Interviewer: What is the target, and what is its site like?

Designer: It is a lytic murein transglycosylase from Enterobacterales, possibly just one domain. The site spans helices and loops, mixing hydrophobic and charged side chains. All structures and binding changes here come from computation, not measurement.

Interviewer: The target sequence is: MEHESSWQPGITNPIGAQGLGQFMPATTAWIGDLIPALADKAPLNPSWSLRAVVTFDHWLWQRVSAVNRCEQMAMTLSAYNGGLGWVQRDRRLAQQQGLDSERWFGNIERVNAGRGQVAWHENRHYSRRILTVLAPRYLTWGGASCVA

The starting minibinder, our first parent, is: MVKEIRKGFEGALEALKELKYKDKEEEERVRERILLKLDIMPTDDFVSDLVDTEMPKKSEEEKKKEKKKVKKAFKEERKEFLEEVKKEEKK

A model of the two together, with the target as the first chain:
Amino acid sequence: MEHESSWQPGITNPIGAQGLGQFMPATTAWIGDLIPALADKAPLNPSWSLRAVVTFDHWLWQRVSAVNRCEQMAMTLSAYNGGLGWVQRDRRLAQQQGLDSERWFGNIERVNAGRGQVAWHENRHYSRRILTVLAPRYLTWGGASCVA
Amino acid sequence: MVKEIRKGFEGALEALKELKYKDKEEEERVRERILLKLDIMPTDDFVSDLVDTEMPKKSEEEKKKEKKKVKKAFKEERKEFLEEVKKEEKK
């Protein structure tokens, strides 16, 4: 296999998520513009995709404001799946409604600033499923569950 | 194909090593989140697409054999990645 030169990102009907990282085409373009090591924008390439998951996830982590690491983790998962912009719009709506905009659980999680109901529901399911069902399987160093 | 998967996990490990943390709790949360993302990846679909793209003129039987081989290799490389992440924690 020729490595990066044989991959063509977005070679099909390109409005869907792509590759191992499940990146939307616009997200791939943005990651490649933002992170020099990922400038080749190859979401169907395993080498690019796996590096991008780590790097982009951390980029999002650094850009969500939360009262503690558990809330930050939930916000980062939502931003990865559905977009940082939607997290920020939902945060603003939560604040306008008198909810705690530094908390995901029971607060930002509850509102929808304009996303289609299916996409909103899938995003909340993604975050809740990971934190409630899958996370306990991967605790490696004795940290407490975020959803006690 | 297997070589590219191995490069991917090696690159992911290097990226993870370069991250800076304020404390141990942050490190644990970042690692936990990344491991969870690796678990939910659509690896079977991805491998199938990769084989179809890279072997367009092979028979369906040849493609099926390659898909099985590459899926197995992916699981092995992920396992090695998880073990390396654990070794880095012991440092």
């Amino acid at each position: 296999m020729e490595h990066e030169s044989s991959w063509q990102p977005g070679i099909t009907n390109p409005i869907g998520a792509q590759g191992l990282g499940q990146f939307m085409p616009a997200t791939t373009a943005w990651i490649g513009d933002l992170i020099p090591a990922l400038a080749d924008k190859a979401p169907l390439n395993p080498s690019w995709s796996l590096r991008a998951v780590v790097t982009f996830d951390h980029w999002l982590w650094q850009r969500v404001s939360a009262v503690n690491r558990c809330e930050q983790m939930a916000m980062t998962l939502s931003a990865y799946n559905g977009g940082l912009g939607w997290v920020q719009r939902d945060r603003r709506l939560a604040q306008q409604q008198g909810l705690d905009s530094e908390r995901w659980f029971g607060n930002i999680e509850r509102v929808n600033a304009g996303r289609g109901q299916v996409a909103w529901h899938e995003n909340r399911h993604y975050s809740r499923r990971i934190l409630t069902v899958l996370a306990p399987r991967y605790l490696t160093w004795g940290g407490a569950s975020c959803v006690a | 194909m297997v070589k590219e998967i191995r490069k991917g996990f090696e690159g992911a490990l290097e990226a993870l090593k370069e991250l800076k943390y304020k404390d141990k709790e942050e490190e644990e949360r970042v690692r936990e989140r990344i491991l969870l993302k690796l678990d939910i990846m659509p690896t079977d679909d991805f491998v199938s697409d990769l084989v179809d793209t890279e072997m367009p003129k092979k028979s369906e039987e040849e493609k099926k054999k390659e898909k099985k081989k590459v899926k197995k290799a992916f699981k092995e490389e992920r396992k090695e990645f998880l073990e390396e992440v654990k070794k880095e924690e012991k440092k």

I begin with I5M+V30E+L36R. Binder Ile5 touches target Pro46, Val30 touches Trp61, and Leu36 meets Ile130, Leu134, Ala135 and Tyr138. I claim this variant is predicted to bind better. Agree?

Designer: Disagree; it is predicted to bind far worse, with no reliable placement. Two new charges against hydrophobic surfaces may be responsible.

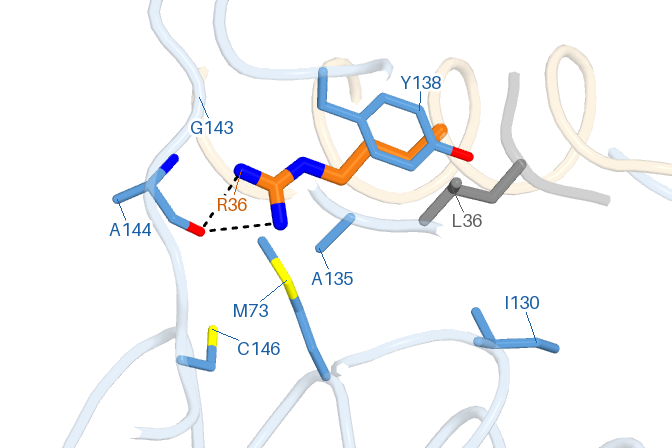
L36R near Ile130, Ala135 and Tyr138, with the old side chain gray, the new orange and target residues blue. Each close-up shows one of several predicted models, with close polar atoms joined by dashes; the text counts only contacts that most of the models share.

Interviewer: In E26R+I40V, Glu26 contacts target Trp61 and pairs with Arg69, while Ile40 meets Tyr126 and Ile130. Does this outperform the parent?

Designer: No, it underperforms badly in the prediction, without a convincing pose. Arginine facing target Arg69 could be repulsive, though the valine may contribute.

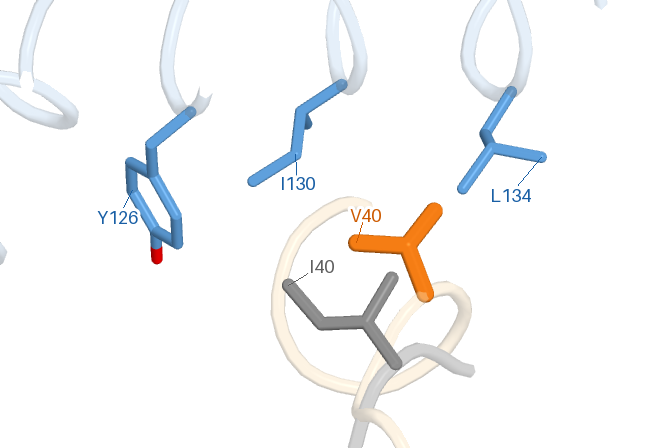
I40V beside target Tyr126, Ile130 and Leu134.

Interviewer: Estimate the effect of L36Y+E89D. Leu36 occupies that hydrophobic patch, and Glu89 touches target Trp141.

Designer: It is predicted to maintain binding. Tyr36 keeps the patch and adds target Met73, while Asp89 retains Trp141. There seems to be room for a ring.

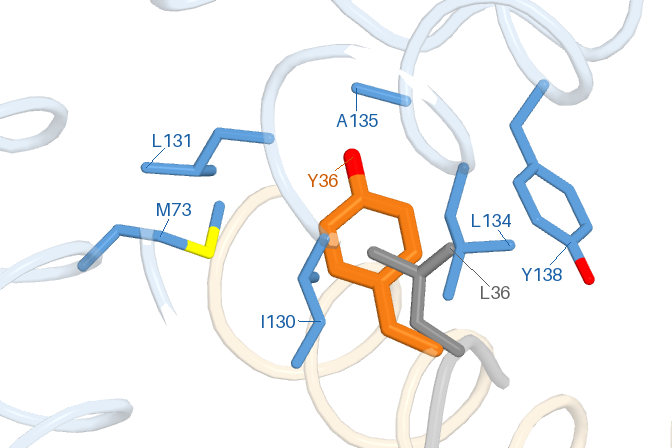
L36Y among target Met73, Ile130, Leu134 and Tyr138.

Interviewer: Before I order E4Q+E89R, does it hurt? Binder Glu4 hydrogen-bonds to target Asn45 and touches Pro46; Glu89 rests on Trp141.

Designer: No, it is predicted to be essentially neutral. Gln4 loses its hydrogen bond while Arg89 gains one to the backbone of Trp141, possibly an even trade.

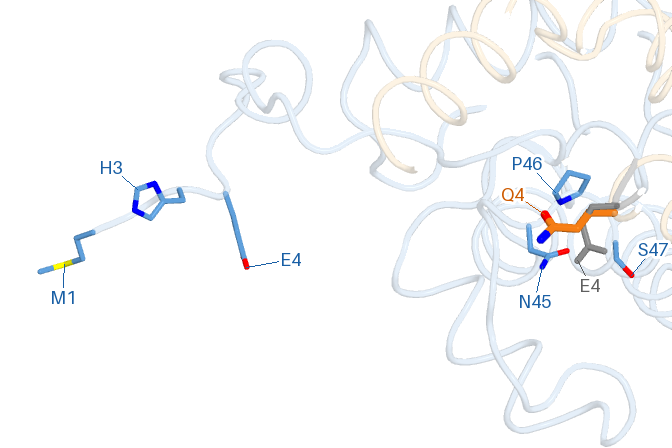
E4Q near target Asn45, Pro46 and Ser47.

Interviewer: Asp23 grazes target Arg69, while Arg31 and Glu54 have no lasting target contact. My claim is that D23I+R31E+E54M has better predicted binding.

Designer: I disagree; it is modelled as far worse, with no dependable pose. The contacts don't explain this; the binder's own fold might suffer.

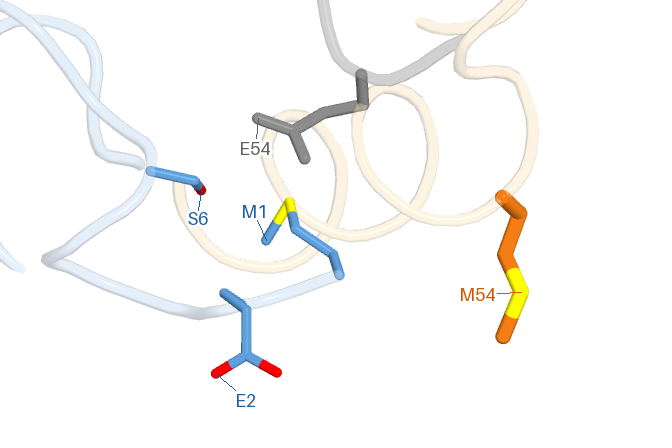
E54M overlaid on the parent's pose, near target Met1, Glu2 and Ser6.

Interviewer: Arg29 lies against target Trp61, Arg69 and Met73 and bonds to Ala144's backbone; Glu32 touches Met73. Is it correct that R29L+E32K outperforms the parent?

Designer: No, predicted performance is on par. Leu29 keeps the packing without the bond, and Lys32 reaches Tyr138 and Gly142's backbone, perhaps compensating.

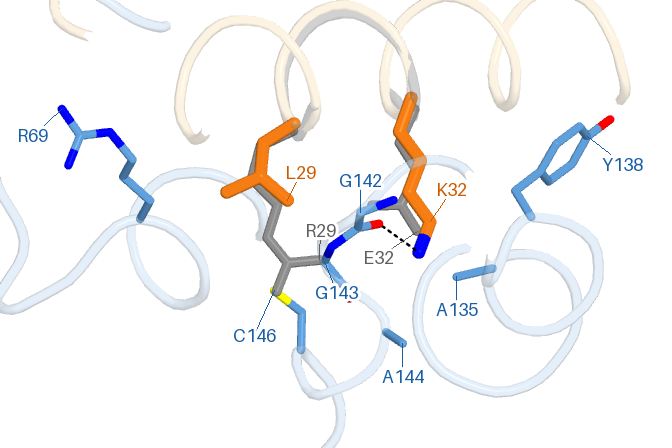
R29L+E32K near target Arg69, Tyr138 and Gly142.

Interviewer: Arg33 forms a salt bridge with target Asp57 amid Trp61, Met73, Thr76 and Leu77. Leu36 sits on its hydrophobic patch. Is R33L+L36I expected to improve, impair or maintain binding?

Designer: It is predicted to improve binding, and becomes the parent. Leu33 touches Thr76 and Leu77, Ile36 touches Ala135 and Tyr138, and binder Glu14 and Glu18 now pair with target Arg51. Removing a charge from largely hydrophobic surroundings may outweigh the lost bridge, though neither substitution is isolated.

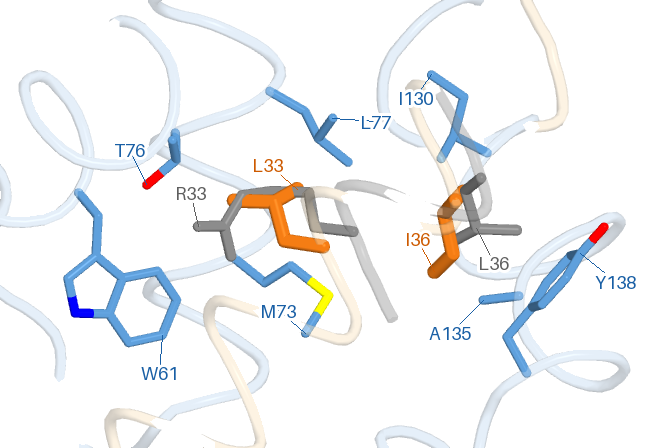
R33L+L36I near target Thr76, Leu77, Ala135 and Tyr138.

Interviewer: Would F46Y+E89P hurt? Binder Phe46 covers target Gly19, Leu20, Leu44 and Pro46, and Glu89 now only brushes Trp141.

Designer: No, the computed effect is about neutral. Tyr46 trades Pro46 for a hydrogen bond to Leu44's backbone, and Pro89 makes no lasting contact. Either ring apparently serves.

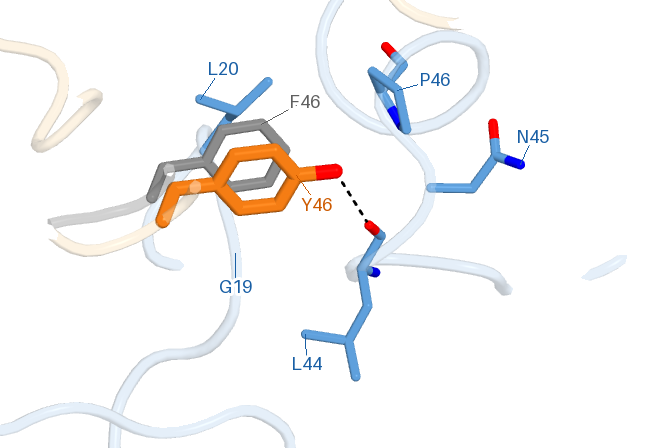
F46Y beside target Gly19, Leu20, Leu44 and Pro46.

Interviewer: Val30 touches target His58 and Trp61, Leu33 touches Thr76 and Leu77, and Leu38 touches Val53. I say V30H+L33V+L38F is modelled as a better binder. Agree?

Designer: Disagree; predicted binding is worse. His30 bonds to Asp57 but leaves Trp61, Val33 exchanges Thr76 for Met73, and Phe38 spreads onto target Leu50 and Val54. Both Arg51 bridges vanish, so the reshaped face may sit differently.

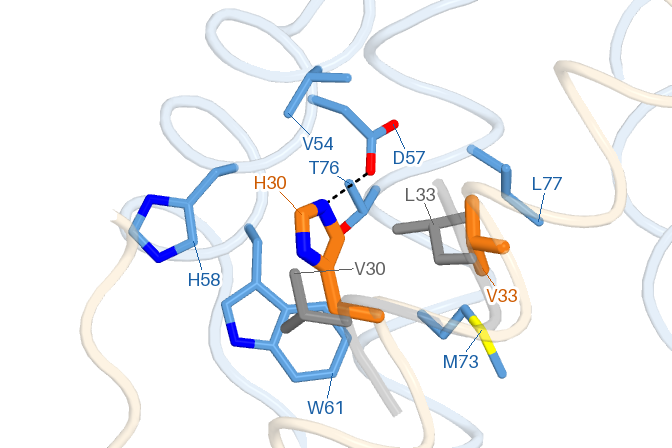
L33V+V30H near target Asp57, His58, Trp61 and Leu77.

Interviewer: Does E18D+L33W outperform the parent? Glu18 pairs with target Arg51, and Leu33 rests on Thr76 and Leu77.

Designer: No, it is expected to underperform. Trp33 adds Trp61 and Met73, but the shorter Asp18 loses Arg51. Binder Glu14 and Glu26 lose their partners too, perhaps displaced by the bulky ring.

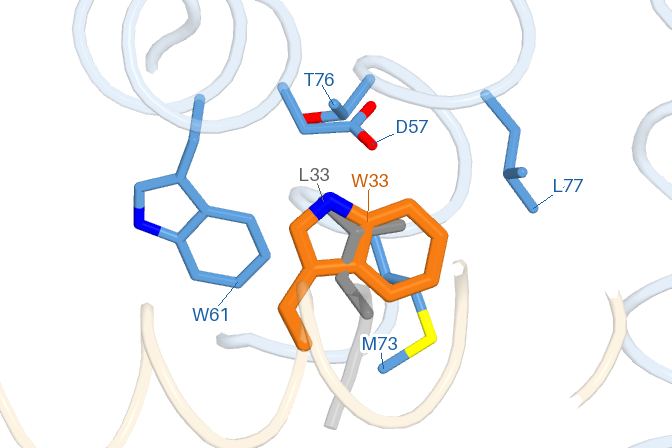
L33W among target Trp61, Met73, Thr76 and Leu77.

Interviewer: What is your estimate for K37T+I40A? Lys37 pairs with target Asp57 and touches Leu77 and Tyr80; Ile40 touches Ile130.

Designer: Predicted binding improves, so both substitutions carry forward. Thr37 hydrogen-bonds to Asp57 and meets Val53 and Tyr80, while Ala40 keeps Ile130. Binder residues 33 to 35 gain contacts, suggesting that smaller side chains let their helix settle closer.

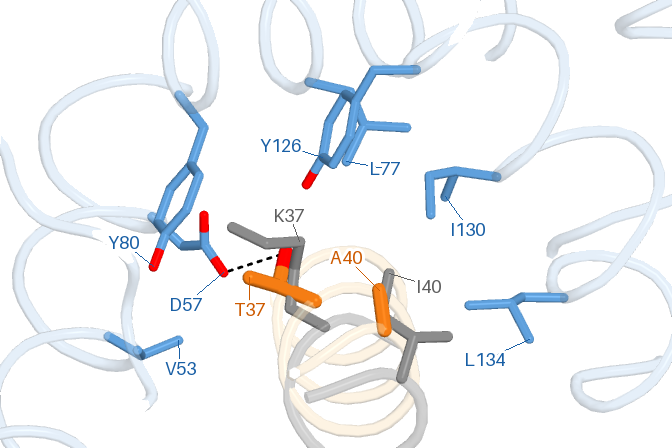
K37T+I40A near target Val53, Asp57, Tyr80 and Ile130.

Interviewer: Before I order A15V+D49N, would predicted binding suffer? Ala15 touches target Arg51 and Val54, and Asp49 bonds to Ile11's backbone.

Designer: No, it is essentially unchanged in the prediction. Val15 keeps both partners, and Asn49 only grazes Ile11, so that bond looks dispensable.

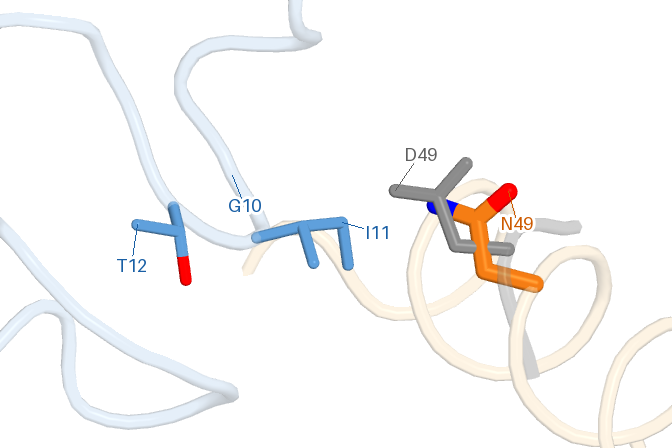
D49N beside target Gly10, Ile11 and Thr12.

Interviewer: Glu14 now just brushes target Arg51, while Arg29 meets Trp61, Trp141 and the like-charged Arg69. I claim E14A+R29H is expected to bind better.

Designer: Disagree; it is modelled as about equal. Ala14 loses contact, and His29 keeps Trp61 and Arg69. Any relief from repulsion may be offset by lost packing.

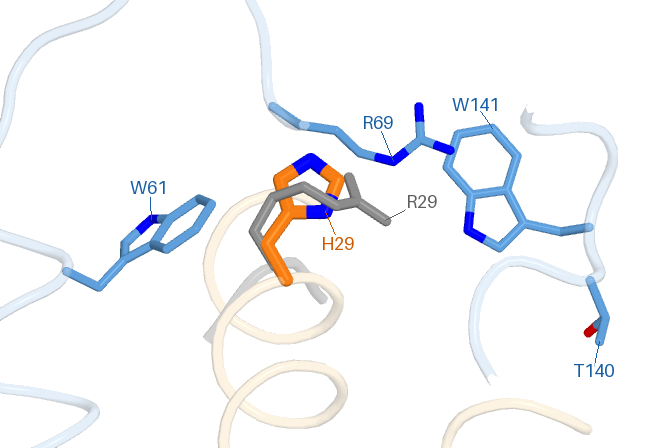
R29H near target Trp61, Arg69 and Trp141.

Interviewer: Ala15 touches target Arg51 and Val54, and Phe46 covers the loops around Leu20 and Leu44. Is A15Q+F46M better than the parent?

Designer: No, it is predicted to be worse. Gln15 bonds to Thr55 but leaves Val54, and Met46 retains only Leu20. Losing the ring's broad surface is a plausible cause.

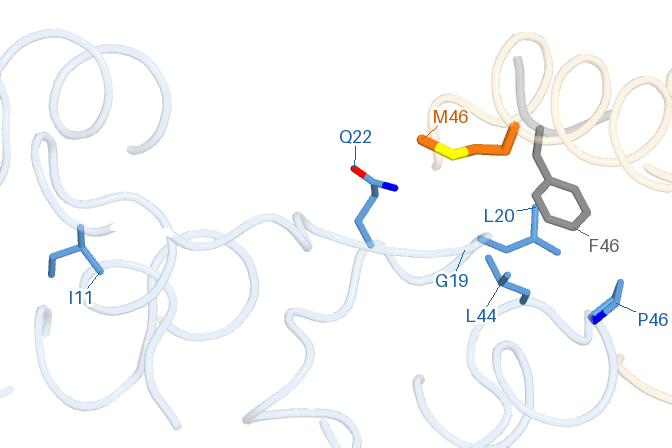
F46M near target Gly19, Leu20, Leu44 and Pro46.

Interviewer: Estimate K20Q+E28D+I36N. Lys20's backbone bonds to target His58, Glu28 grazes Trp141, and Ile36 meets Leu134, Ala135 and Tyr138.

Designer: It is expected to maintain binding. Gln20 and Asp28 keep those contacts, while Asn36 touches only Ile130. Position 36 apparently tolerates a neutral polar group.

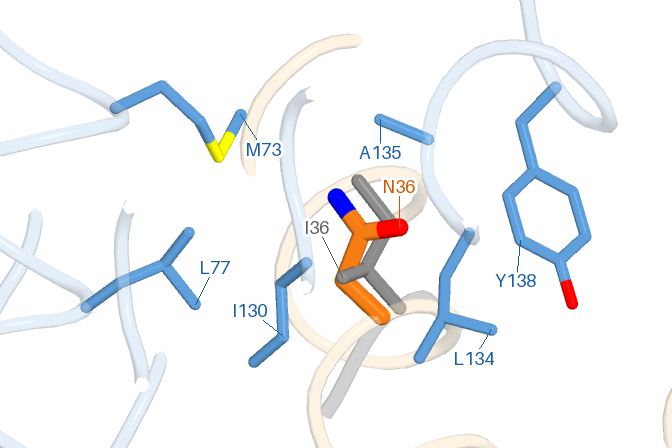
I36N near target Ile130, Leu134, Ala135 and Tyr138.

Interviewer: Would L33R+L38T hurt? Leu33 now contacts target Asp57, Trp61, Met73, Thr76 and Leu77, and Leu38 touches Val53.

Designer: Yes, predicted binding suffers greatly. Arg33 regains the Asp57 bridge but misses Trp61 and Thr76, and Thr38 leaves Val53. The bridge probably cannot repay the lost hydrophobic packing, though either substitution could dominate.

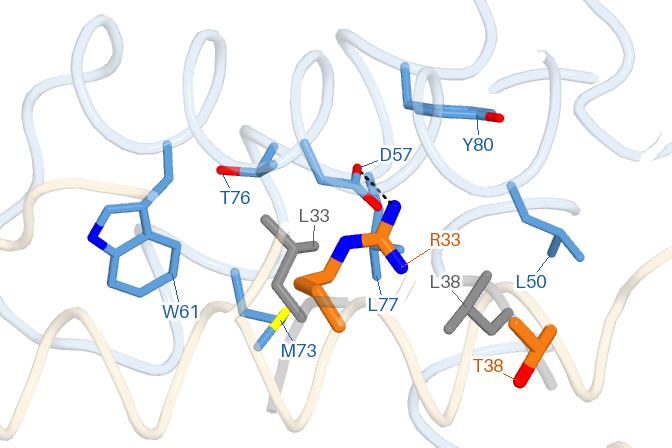
L33R+L38T near target Leu50, Asp57, Trp61 and Leu77.

Interviewer: Glu28 skims target Trp141, and Glu32 touches Met73. My claim is that E28A+E32F has better computed binding. Agree?

Designer: Disagree; the prediction is about equal. Ala28 meets Gly142, and Phe32 adds Ala135, Tyr138, Leu139 and Gly143. Small losses elsewhere may cancel that.

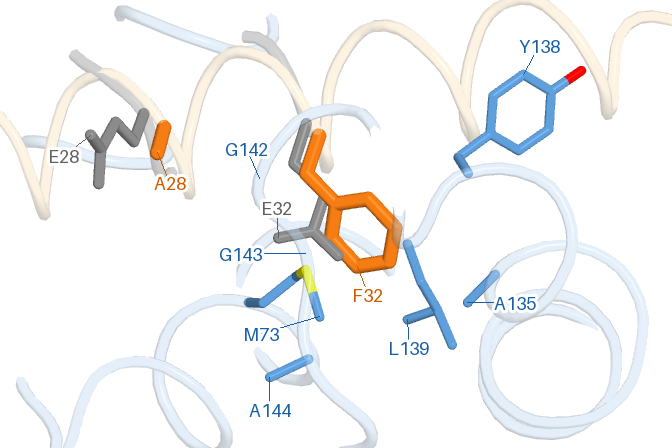
E32F+E28A near target Met73, Tyr138, Leu139 and Gly142.

Interviewer: Ala12 touches target Leu50, Ile36 meets Leu134, Ala135 and Tyr138, and the binder's own Leu50 touches target Ile11. Does A12M+I36L+L50A outperform the parent?

Designer: Yes, it is predicted to, and it carries forward. Met12 spans target Leu50 and Val54, Leu36 adds Ile130, and Ala50 lets go of Ile11. Fuller hydrophobic packing may explain it, but no step separates the three.

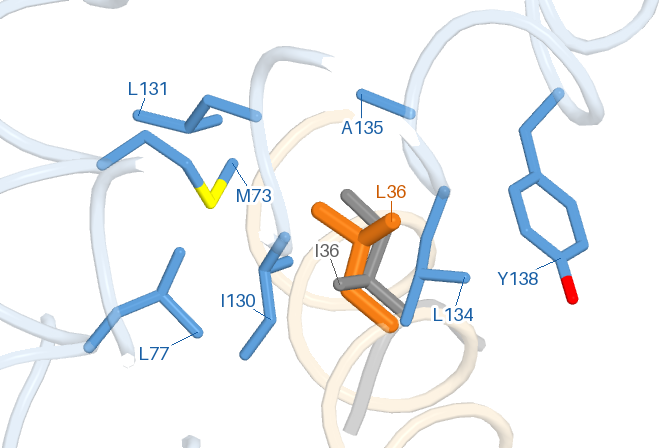
I36L among target Ile130, Leu134, Ala135 and Tyr138.

Interviewer: Which design is best overall?

Designer: That one, with A12M+R33L+K37T+I40A+L50A relative to the start. It has a confidently modelled interface and is predicted to bind far better: MVKEIRKGFEGMLEALKELKYKDKEEEERVRELILLTLDAMPTDDFVSDAVDTEMPKKSEEEKKKEKKKVKKAFKEERKEFLEEVKKEEKK

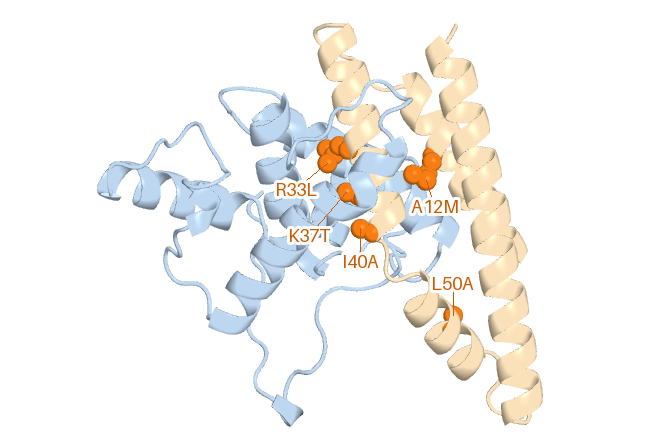
The final complex, target pale blue and binder pale orange, with side chains that differ from the start as orange spheres.

Interviewer: So what does this target want?

Designer: The predictions favor a mostly hydrophobic second helix on the binder: Leu33 against target Trp61, Met73 and Leu77, a small Thr37 bonding to Asp57, and Ala40 on Ile130. Leucine suits position 36, though other neutral residues are tolerated. On either side, they favor Met12 over target Leu50 and Val54, an aromatic ring at binder position 46, and glutamates near target Arg51. Binder positions 29, 32 and 89 are permissive.

They argue against replacing Leu33, Val30 or Leu38, removing the ring at 46, or putting arginine at 26 or 36. Those substitutions all come in combinations, so individual blame is uncertain. Extra contacts alone do not ensure better predicted binding, and residues away from the interface are not necessarily free to change.